Designing a helical minibinder for a threonine-rich site on a fungal glutathione transferase

The target is a glutathione transferase from Lecanoromycetidae, a group of fungi that includes many lichens; the sequence used here may be only one domain of it. The site poses a mixed chemical problem. Its helices offer greasy side chains such as Val105, Ile115, Leu128 and Ile132, but among them sit small polar ones such as Ser97, Thr101, Thr108 and Ser135. Toward one end lie the bulky aromatic Trp125, the positively charged Arg119 and a polar stretch around Asn124. A binder has to bury the greasy parts without stranding the polar groups beside them.

Target sequence: MSSIVPAANYSLYAIPAFYVLNLAPHIYGVNILKKANNGTADKANPRAHFQSLKTSTPREIYDRYQRAEAAHTNGFENLPLIAAAIICGNMARLDPSTLNTVAGVFLTLRTAYIIAYIRTTTQNWSLLRSGIWMSSVGCCFYLLGKAGSVMANGGPLAL

The binder is a minibinder of 82 residues. Two of its helices, the first and the third, face the target. Helix 1 runs past Val105, Ser135 and Leu128 toward Trp125, while helix 3 lies along Ser97, Thr101 and Thr108 toward Ile115.

Starting design: SQFLVNQLLMALYMLRDIVKEDIDMYKNDEEKKEEWKKNVKIHKEITDLIDYLEDLDKNGEVTNEIILEVSAEIIKIAKKYV

Backbone model:
């Protein structure tokens, strides 16, 4: 690099990226359920309709649909935490390299988590999924902790 | 940071174990032979990435740039798997 300027800060883009990532398991789950039922879906009350397909769908496919919906729901439950972590990290003017790296690791952990959530069925795997989940929350707490320290010590613009 | 390296390794170990389960499931299925071969390749890619990151970690050479590089590779591998 011929520039002395610090690395560009892309961390805010992780928020919409995570939103889109969380849509993938829902779309996947609906598609596998539709394929198993001749491509039909009730648009008026989709959640109730999909639950009614339990008896007409091979059990393995329906169980996978349920795990995909759980991954989708879990993802959106965690969106406020990562959004707050990134916003607060930027408010505190944390190093762009740190912000980018933590955001990238978070998205990677969530991608792995979604795969594990959909693909694994045994209780031994649930402990590993919980470990990855805790790790992604740890990324959020790492940023919030660093941002909180900066703000407690007079903020990023203190002289 | 050591925390972020440990998180990426945890994700890699888990994904490798998931892929290993598929390899074992498909090895006796003639209709899934190509999927078995794909998963064997993916398993090797994950293992190589683990070895790469662990070697750098042991030598104290892991930087944020390397962490982002490994993160991108994990996402690429995940896309091949699904």
């Amino acid at each position: 690099m011929s520039s002395i300027v610090p690395a560009a800060n892309y961390s805010l883009y992780a928020i919409p990226a995570f939103y889109v990532l969380n849509l993938a398991p829902h779309i996947y789950g609906v598609n596998i359920l539709k394929k198993a039922n001749n491509g039909t879906a009730d648009k008026a009350n989709p959640r109730a309709h999909f639950q009614s397909l339990k008896t007409s769908t091979p059990r393995e496919i329906y169980d996978r649909y349920q795990r995909a919906e759980a991954a989708h729901t879990n993802g959106f439950e965690n969106l406020p935490l990562i959004a707050a972590a990134i916003i607060c990290g930027n408010m505190a003017r944390l190093d762009p390299s740190t912000l980018n790296t933590v955001a990238g690791v978070f998205l990677t952990l969530r991608t792995a988590y979604i795969i594990a959530y959909i693909r694994t069925t045994t209780q031994n795997w649930s402990l590993l999924r919980s470990g990855i989940w805790m790790s992604s929350v740890g990324c959020c707490f790492y940023l919030l902790g660093k941002a909180g320290s900066v703000m407690a010590n007079g903020g990023p613009l203190a002289l | 940071s050591q925390f972020l390296v440990n998180q990426l390794l945890m994700a890699l170990y888990m994904l490798r174990d998931i892929v290993k389960e598929d390899i074992d499931m498909y090895k006796n299925d003639e209709e899934k032979k190509e999927e078995w071969k794909k998963n064997v390749k993916i398993h090797k890619e994950i293992t190589d990435l683990i070895d790469y990151l662990e070697d750098l970690d042991k030598n104290g050479e892991v930087t944020n740039e390397i962490i982002l590089e490994v993160s991108a590779e994990i996402i690429k591998i995940a896309k091949k798997y699904v």

Every structure and every gain or loss below is computed, not measured. Whether any of these designs really binds is unknown. Each round makes one swap in the running best, which at first is the starting design.

The first round tries Leu68Ile on helix 3, and the result is a predicted loss. In the running best, Leu68 rests against the target's Thr101. The model gives no dependable placement for the isoleucine, so its contacts can't be compared. Isoleucine is as greasy as leucine but branches right beside the backbone, and that change of shape may be what suits this spot less well. The running best keeps Leu68.

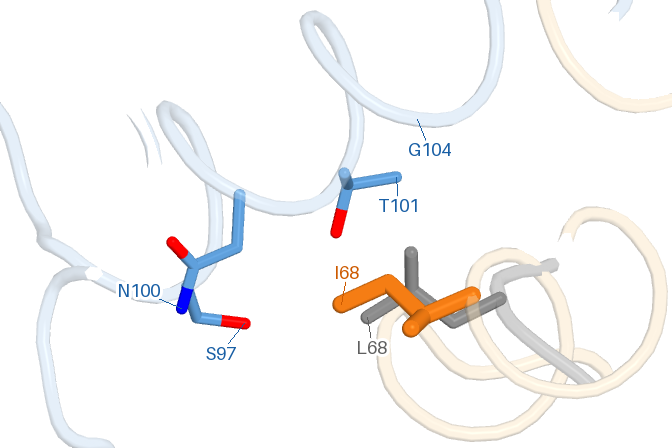
Leu68Ile, with the old side chain in gray, the new one in orange and the target's Ser97, Asn100, Thr101 and Gly104 in blue. The close-ups each come from a single predicted structure, whose polar contacts are dashed; the text counts only contacts that most of the models share.

The next round swaps Asn64Ile, one helical turn before Leu68. Predicted affinity falls sharply. Asn64 hydrogen-bonds to the target's Ser97 and also touches Thr101. Where the isoleucine would sit is uncertain in the model, but its side chain cannot form a hydrogen bond at all, so a likely reason is that Ser97 loses its polar partner. Asn64 stays.

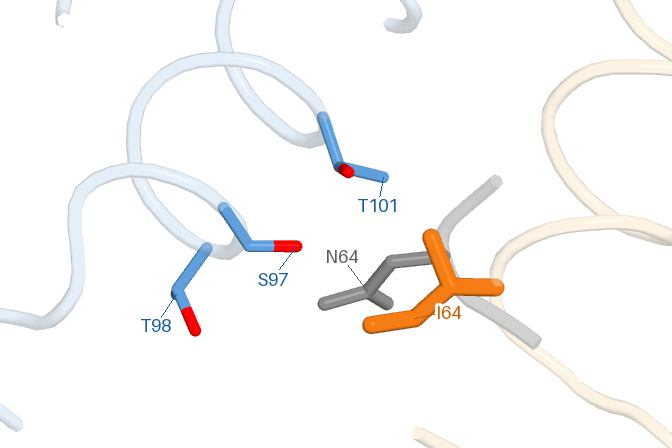
Asn64Ile beside the target's Ser97, Thr98 and Thr101.

In this round the swap is Gln7Ile, on helix 1. It is a poorer predicted binder than the running best. Gln7 hydrogen-bonds to the target's Ser135 and lies against it. Again the model doesn't settle on a position for the new side chain. Isoleucine has nothing polar to offer Ser135, which probably accounts for at least part of the loss. Gln7 is kept.

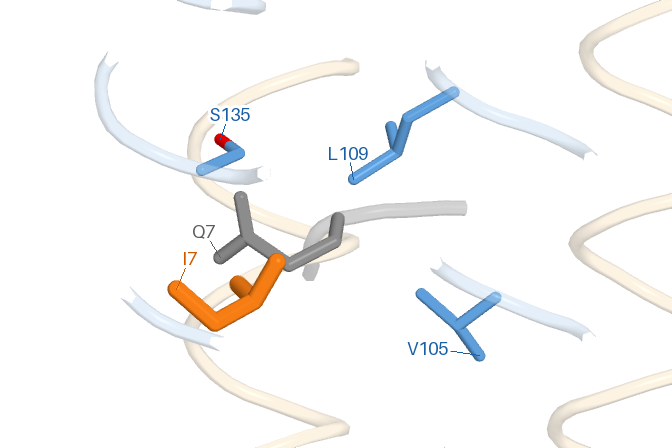
Gln7Ile beside the target's Val105, Leu109 and Ser135.

Tyr81Leu, near the end of helix 3, comes next, and it brings a predicted gain. Tyr81 lies against the target's Ile115 and Arg119. Leu81 still covers Ile115, and the binder's backbone at this position now hydrogen-bonds to Arg119. Elsewhere, Gln7 no longer packs against Ser135, and Val82 moves off Ile115. With some contacts gained and others lost, the picture doesn't clearly explain the improvement. Tyr81Leu is carried forward, so the running best now has Leu81.

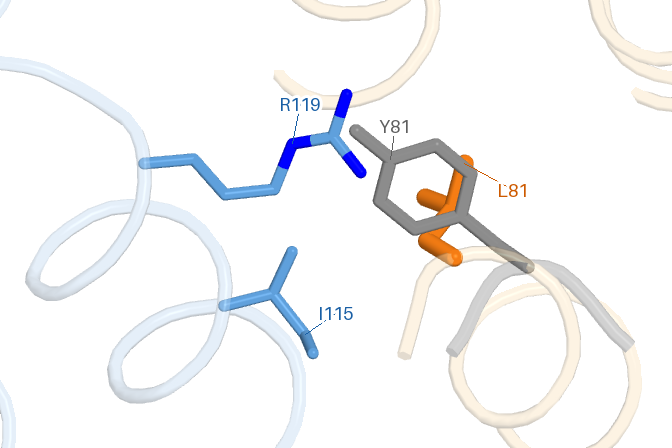
Tyr81Leu beside the target's Ile115 and Arg119.

Position 68 is tested again, this time with Leu68Ala. The design ranks lower in the predictions. Leu68 covers Thr101 on the target, whereas the alanine has no lasting contact there. Ile75, further along helix 3, picks up Thr111, but that doesn't make up the difference. Alanine is probably just too small to fill the space that leucine occupies. Leu68 remains.

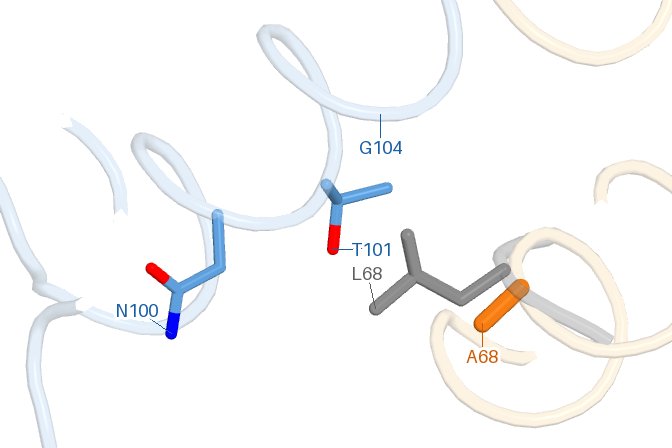
Leu68Ala beside the target's Asn100, Thr101 and Gly104.

On helix 1, the swap is Met14Tyr, and predicted affinity hardly moves. Met14 sits among the target's Ala112, Ala116, Leu128 and Ile132. The tyrosine keeps all of these neighbors except Ala112, and Gln7 regains its packing on Ser135. Both side chains are long and largely nonpolar, which may be why one can stand in for the other. With no clear gain, the running best keeps Met14.

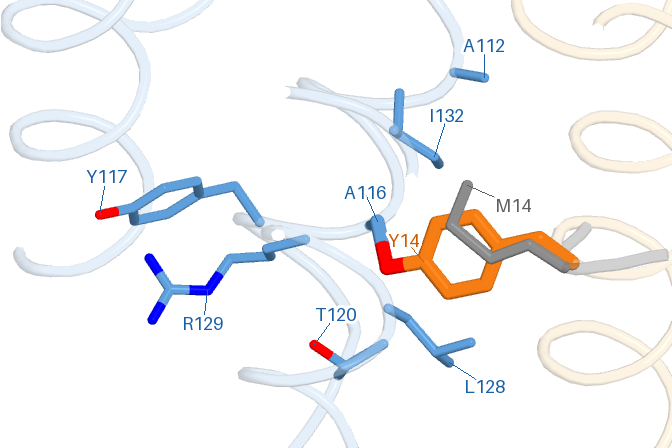
Met14Tyr beside target residues including Ala112, Ala116, Leu128 and Ile132.

Asn64Gln is a gentler test of position 64, since it keeps the same chemical group and adds one carbon to the side chain. Even so, it yields a predicted loss. The glutamine still touches the target's Ser97 and Thr101, but the hydrogen bond that Asn64 makes to Ser97 is gone. Polarity alone seems not to be enough here; the length of the side chain appears to matter too. Asn64 stays in place.

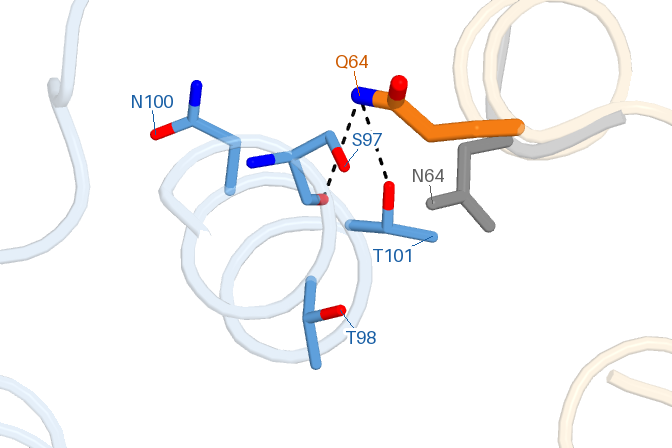
Asn64Gln beside the target's Ser97, Thr98, Asn100 and Thr101.

Ile18Ala trims a large greasy side chain on helix 1 to a small one, and it is a better predicted binder. Ile18 lies against the target's Ala116, Thr120 and Trp125. Ala18 keeps Trp125 and adds Asn124, while giving up the other two. The surroundings shift as well: Ser1 gains a hydrogen bond to Tyr142, Leu15 reaches Trp125 and Met14 reaches Gly131, though Gln7, Met10 and Met14 each lose a contact. One plausible reading is that the bulk of isoleucine was crowding this end of the interface. Ala18 joins Leu81 in the running best.

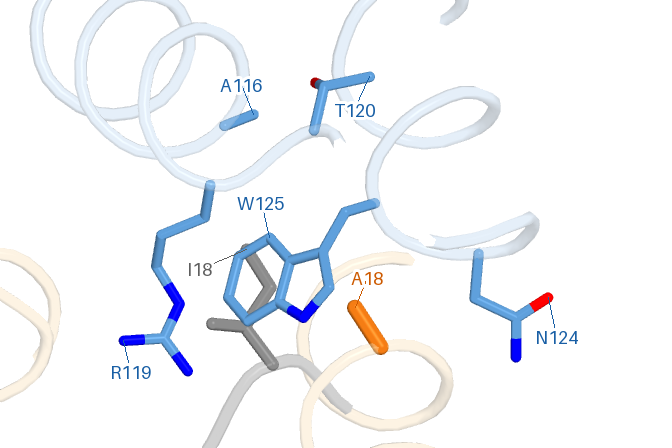
Ile18Ala beside target residues including Ala116, Thr120, Asn124 and Trp125.

Ala78Leu goes the other way, from small to large, on helix 3. This too is a predicted gain. Ala78 comes only marginally near the target's Thr111 and Ile115. Leu78 packs against both and against Ala112, and neighboring Ile75 also meets Thr111. In exchange, Leu81 loses Trp125 and Val82 loses Ile115. The likeliest reason for the gain is that leucine buries more greasy surface where alanine leaves a gap. The running best now carries Leu81, Ala18 and Leu78.

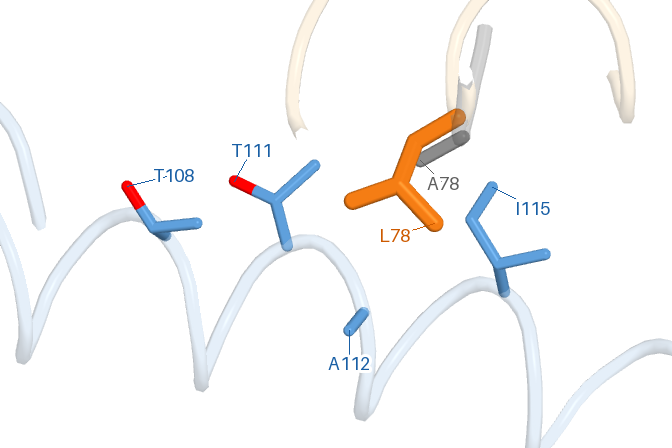
Ala78Leu beside the target's Thr108, Thr111, Ala112 and Ile115.

Lys27Glu reverses a charge on helix 1, and the prediction is essentially unchanged. Neither the lysine nor the glutamate makes any steady contact with the target. A residue this far from the interface would be expected to have little influence on binding. Lys27 is retained.

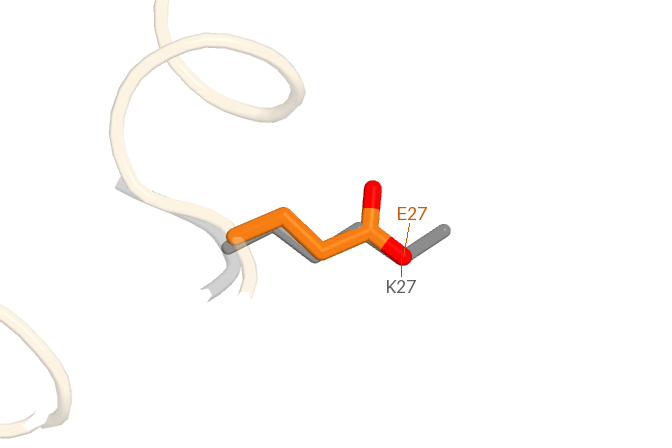
Lys27Glu, where no target residue is close enough to be drawn.

Back at position 14, the swap is Met14Ile, and predicted affinity falls. In the running best, Met14 packs on the target's Leu128 and Gly131. The isoleucine keeps Leu128 but trades Gly131 for Ile132. Nearby, Leu15 loses Leu128 and Asp22 loses its packing on Trp125. Isoleucine is shorter than methionine and branched, so it may fill this part of the site less well. Met14 holds its place.

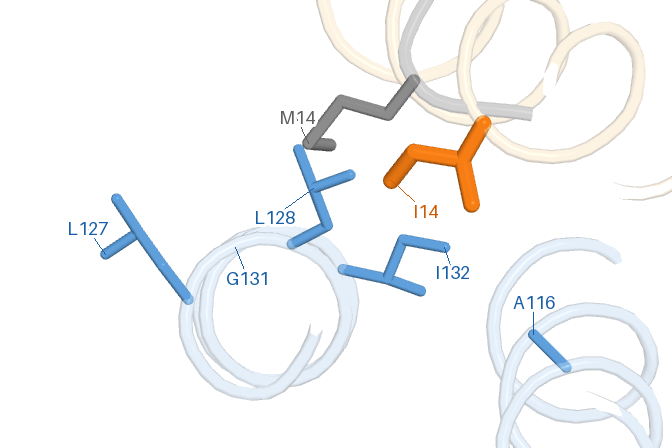
Met14Ile beside target residues including Leu128, Gly131 and Ile132.

Ser71Gln puts a longer polar side chain on helix 3, and it is a much poorer predicted binder. Ser71 simply packs against the target's Thr108. The glutamine touches Thr108 and Gly104 and even hydrogen-bonds to Thr108, while Val82 regains Ile115. On contacts alone this looks like an improvement, so they do not explain the large loss. Perhaps the extra bulk costs more than the new bond returns. Ser71 stays.

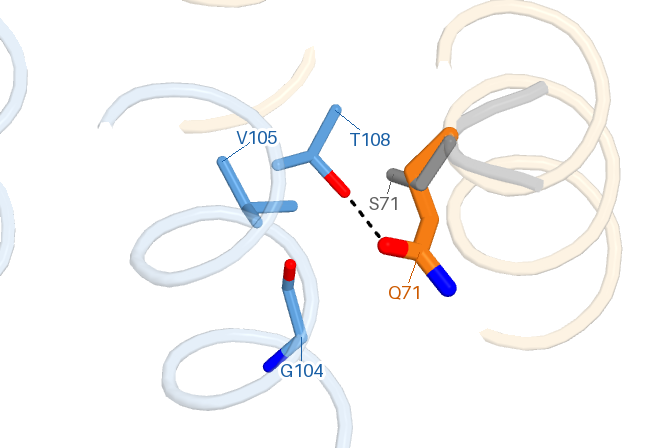
Ser71Gln beside the target's Gly104, Val105 and Thr108.

Leu81Tyr restores the original residue at position 81, now alongside Ala18 and Leu78. The predicted result is a tie. Leu81 meets Arg119 through a backbone hydrogen bond. The tyrosine instead packs on Ile115, Arg119 and Trp125, and Glu21 gains a hydrogen bond to the backbone of Gln123. Those added contacts bring no visible benefit, and nothing in the modelled interface says why. Leu81 is kept.

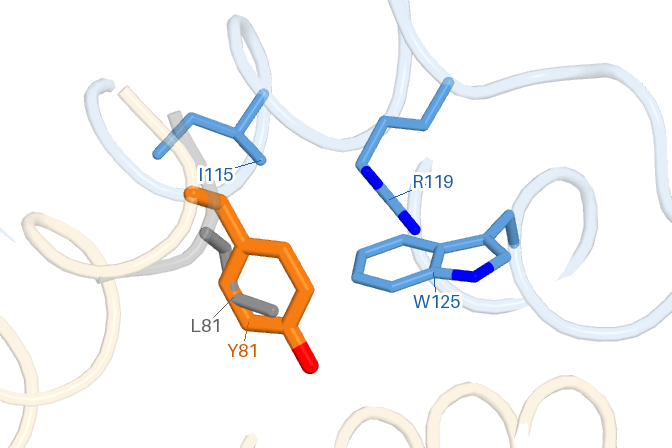
Leu81Tyr beside the target's Ile115, Arg119 and Trp125.

Leu8Val shortens a greasy side chain on helix 1, with no real change in predicted affinity. Leucine and valine both pack against the target's Val105. Glu21 gains a hydrogen bond to the backbone of Gln123, and Val82 returns to Ile115. A greasy contact with Val105 is preserved either way, which probably explains the tie. Leu8 remains.

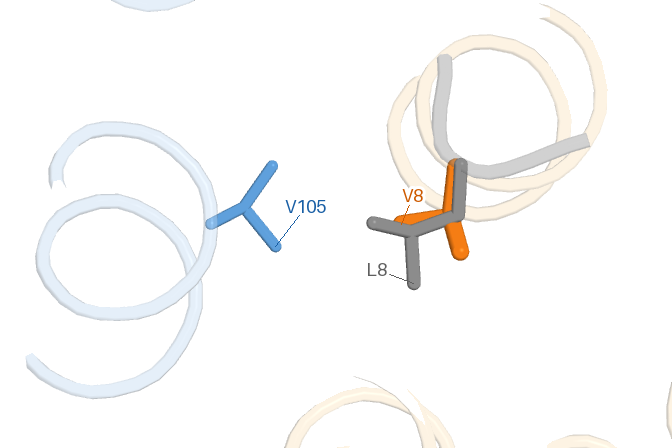
Leu8Val beside the target's Val105.

With Leu81Ile, the design again ranks level with the running best. The backbone hydrogen bond to the target's Arg119 gives way to packing on Arg119 and Trp125, and Val82 picks up Ile115. Since leucine and isoleucine are equally greasy and similar in size, a small effect is unsurprising. Leu81 stays.

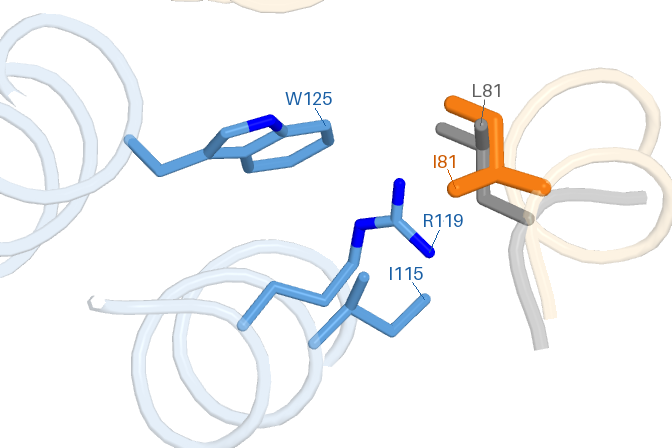
Leu81Ile beside the target's Ile115, Arg119 and Trp125.

Leu68Gln brings a polar side chain to position 68, and the model sees little to choose between the two. Leucine only packs on the target's Thr101; glutamine packs there too and adds a hydrogen bond to it. Glutamine is long and unbranched near the backbone, so it may fill the space as leucine does, with the new bond offsetting the lost greasiness. Leu68 is retained.

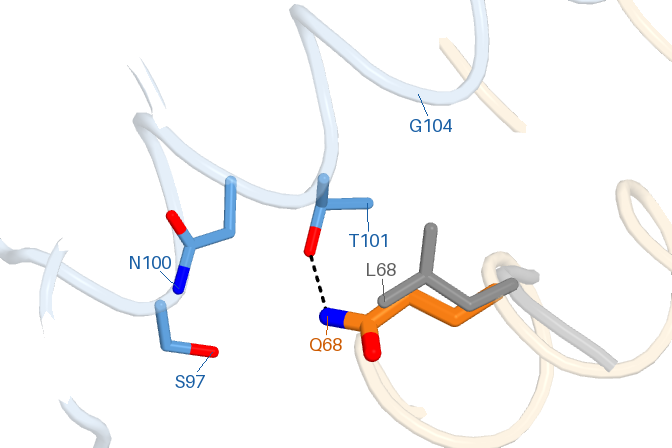
Leu68Gln beside the target's Ser97, Asn100, Thr101 and Gly104.

Glu21Asp shortens an acidic side chain on helix 1, and predicted affinity holds steady. Glu21 hydrogen-bonds to the target's Thr122 and to the backbone of Asn124. Asp21 keeps both bonds and adds one to the side chain of Asn124. Asp17 and Ala18 also gain contacts nearby. The acid group, present in both, is probably what counts here. Glu21 stays.

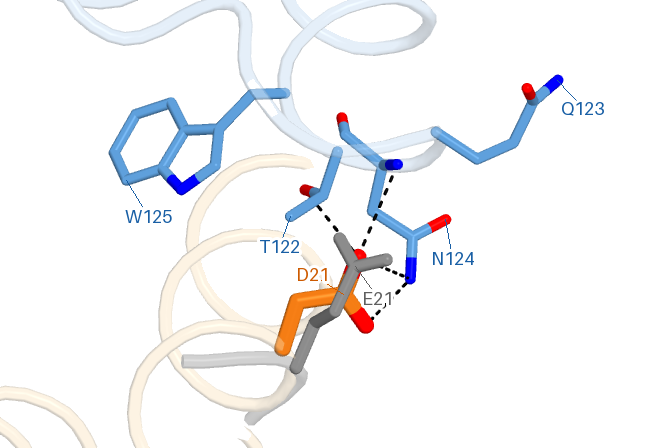
Glu21Asp beside the target's Thr122, Gln123, Asn124 and Trp125.

Leu8Ile is a further change at position 8, and it too leaves the prediction about where it was. The isoleucine packs on the target's Val105, just as leucine does, which fits the idea that any of these greasy side chains can serve here. Leu8 is kept.

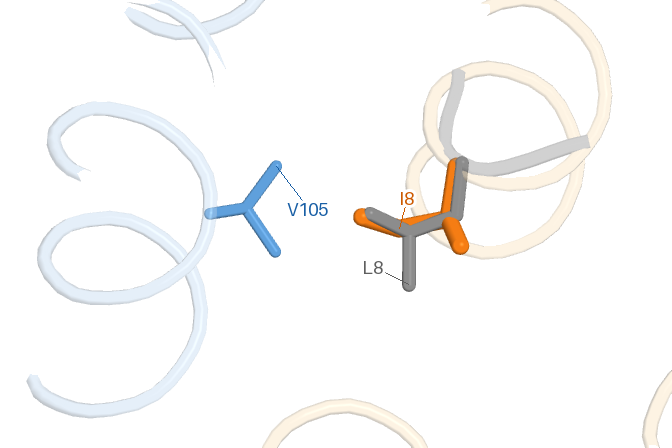
Leu8Ile beside the target's Val105.

The overall best is therefore the starting design with Tyr81Leu, Ile18Ala and Ala78Leu, and it is a far better predicted binder than the start.

Final design: SQFLVNQLLMALYMLRDAVKEDIDMYKNDEEKKEEWKKNVKIHKEITDLIDYLEDLDKNGEVTNEIILEVSAEIIKILKKLV

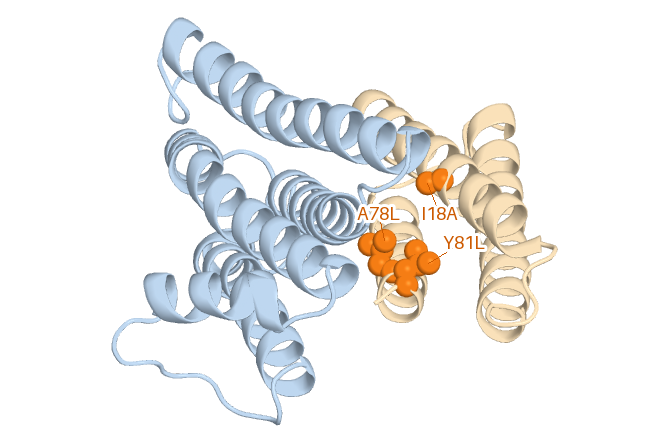
The whole final complex, with the target in pale blue, the binder in pale orange and the swapped side chains at positions 18, 78 and 81 as orange spheres.

What does this target want from a binder? On helix 3, the predictions favor asparagine at position 64, where it bonds to Ser97; both a greasy replacement and a longer polar one lose ground. Position 68, over Thr101, wants a side chain with reach: leucine and glutamine rank alike, while alanine and isoleucine do worse. Position 71, against Thr108, favors small serine over glutamine, a warning that an added hydrogen bond doesn't guarantee a gain. Position 78 favors leucine over alanine, to cover Thr111, Ala112 and Ile115.

On helix 1, glutamine suits position 7, opposite Ser135, better than isoleucine. Position 8 accepts leucine, valine or isoleucine against Val105, with little preference among them. Position 14 accepts methionine or tyrosine near Leu128 but not isoleucine. Position 18, by Trp125, favors small alanine over isoleucine, and position 21 accepts either acid near Thr122 and Asn124.

Position 81 calls for more caution. Leucine beats tyrosine in the original setting, yet the two tie once positions 18 and 78 have changed, so the value of a swap can depend on its neighbors. In general, the predictions favor matching the small polar groups with side chains of the right length, filling greasy gaps, and avoiding bulk where the fit is already close.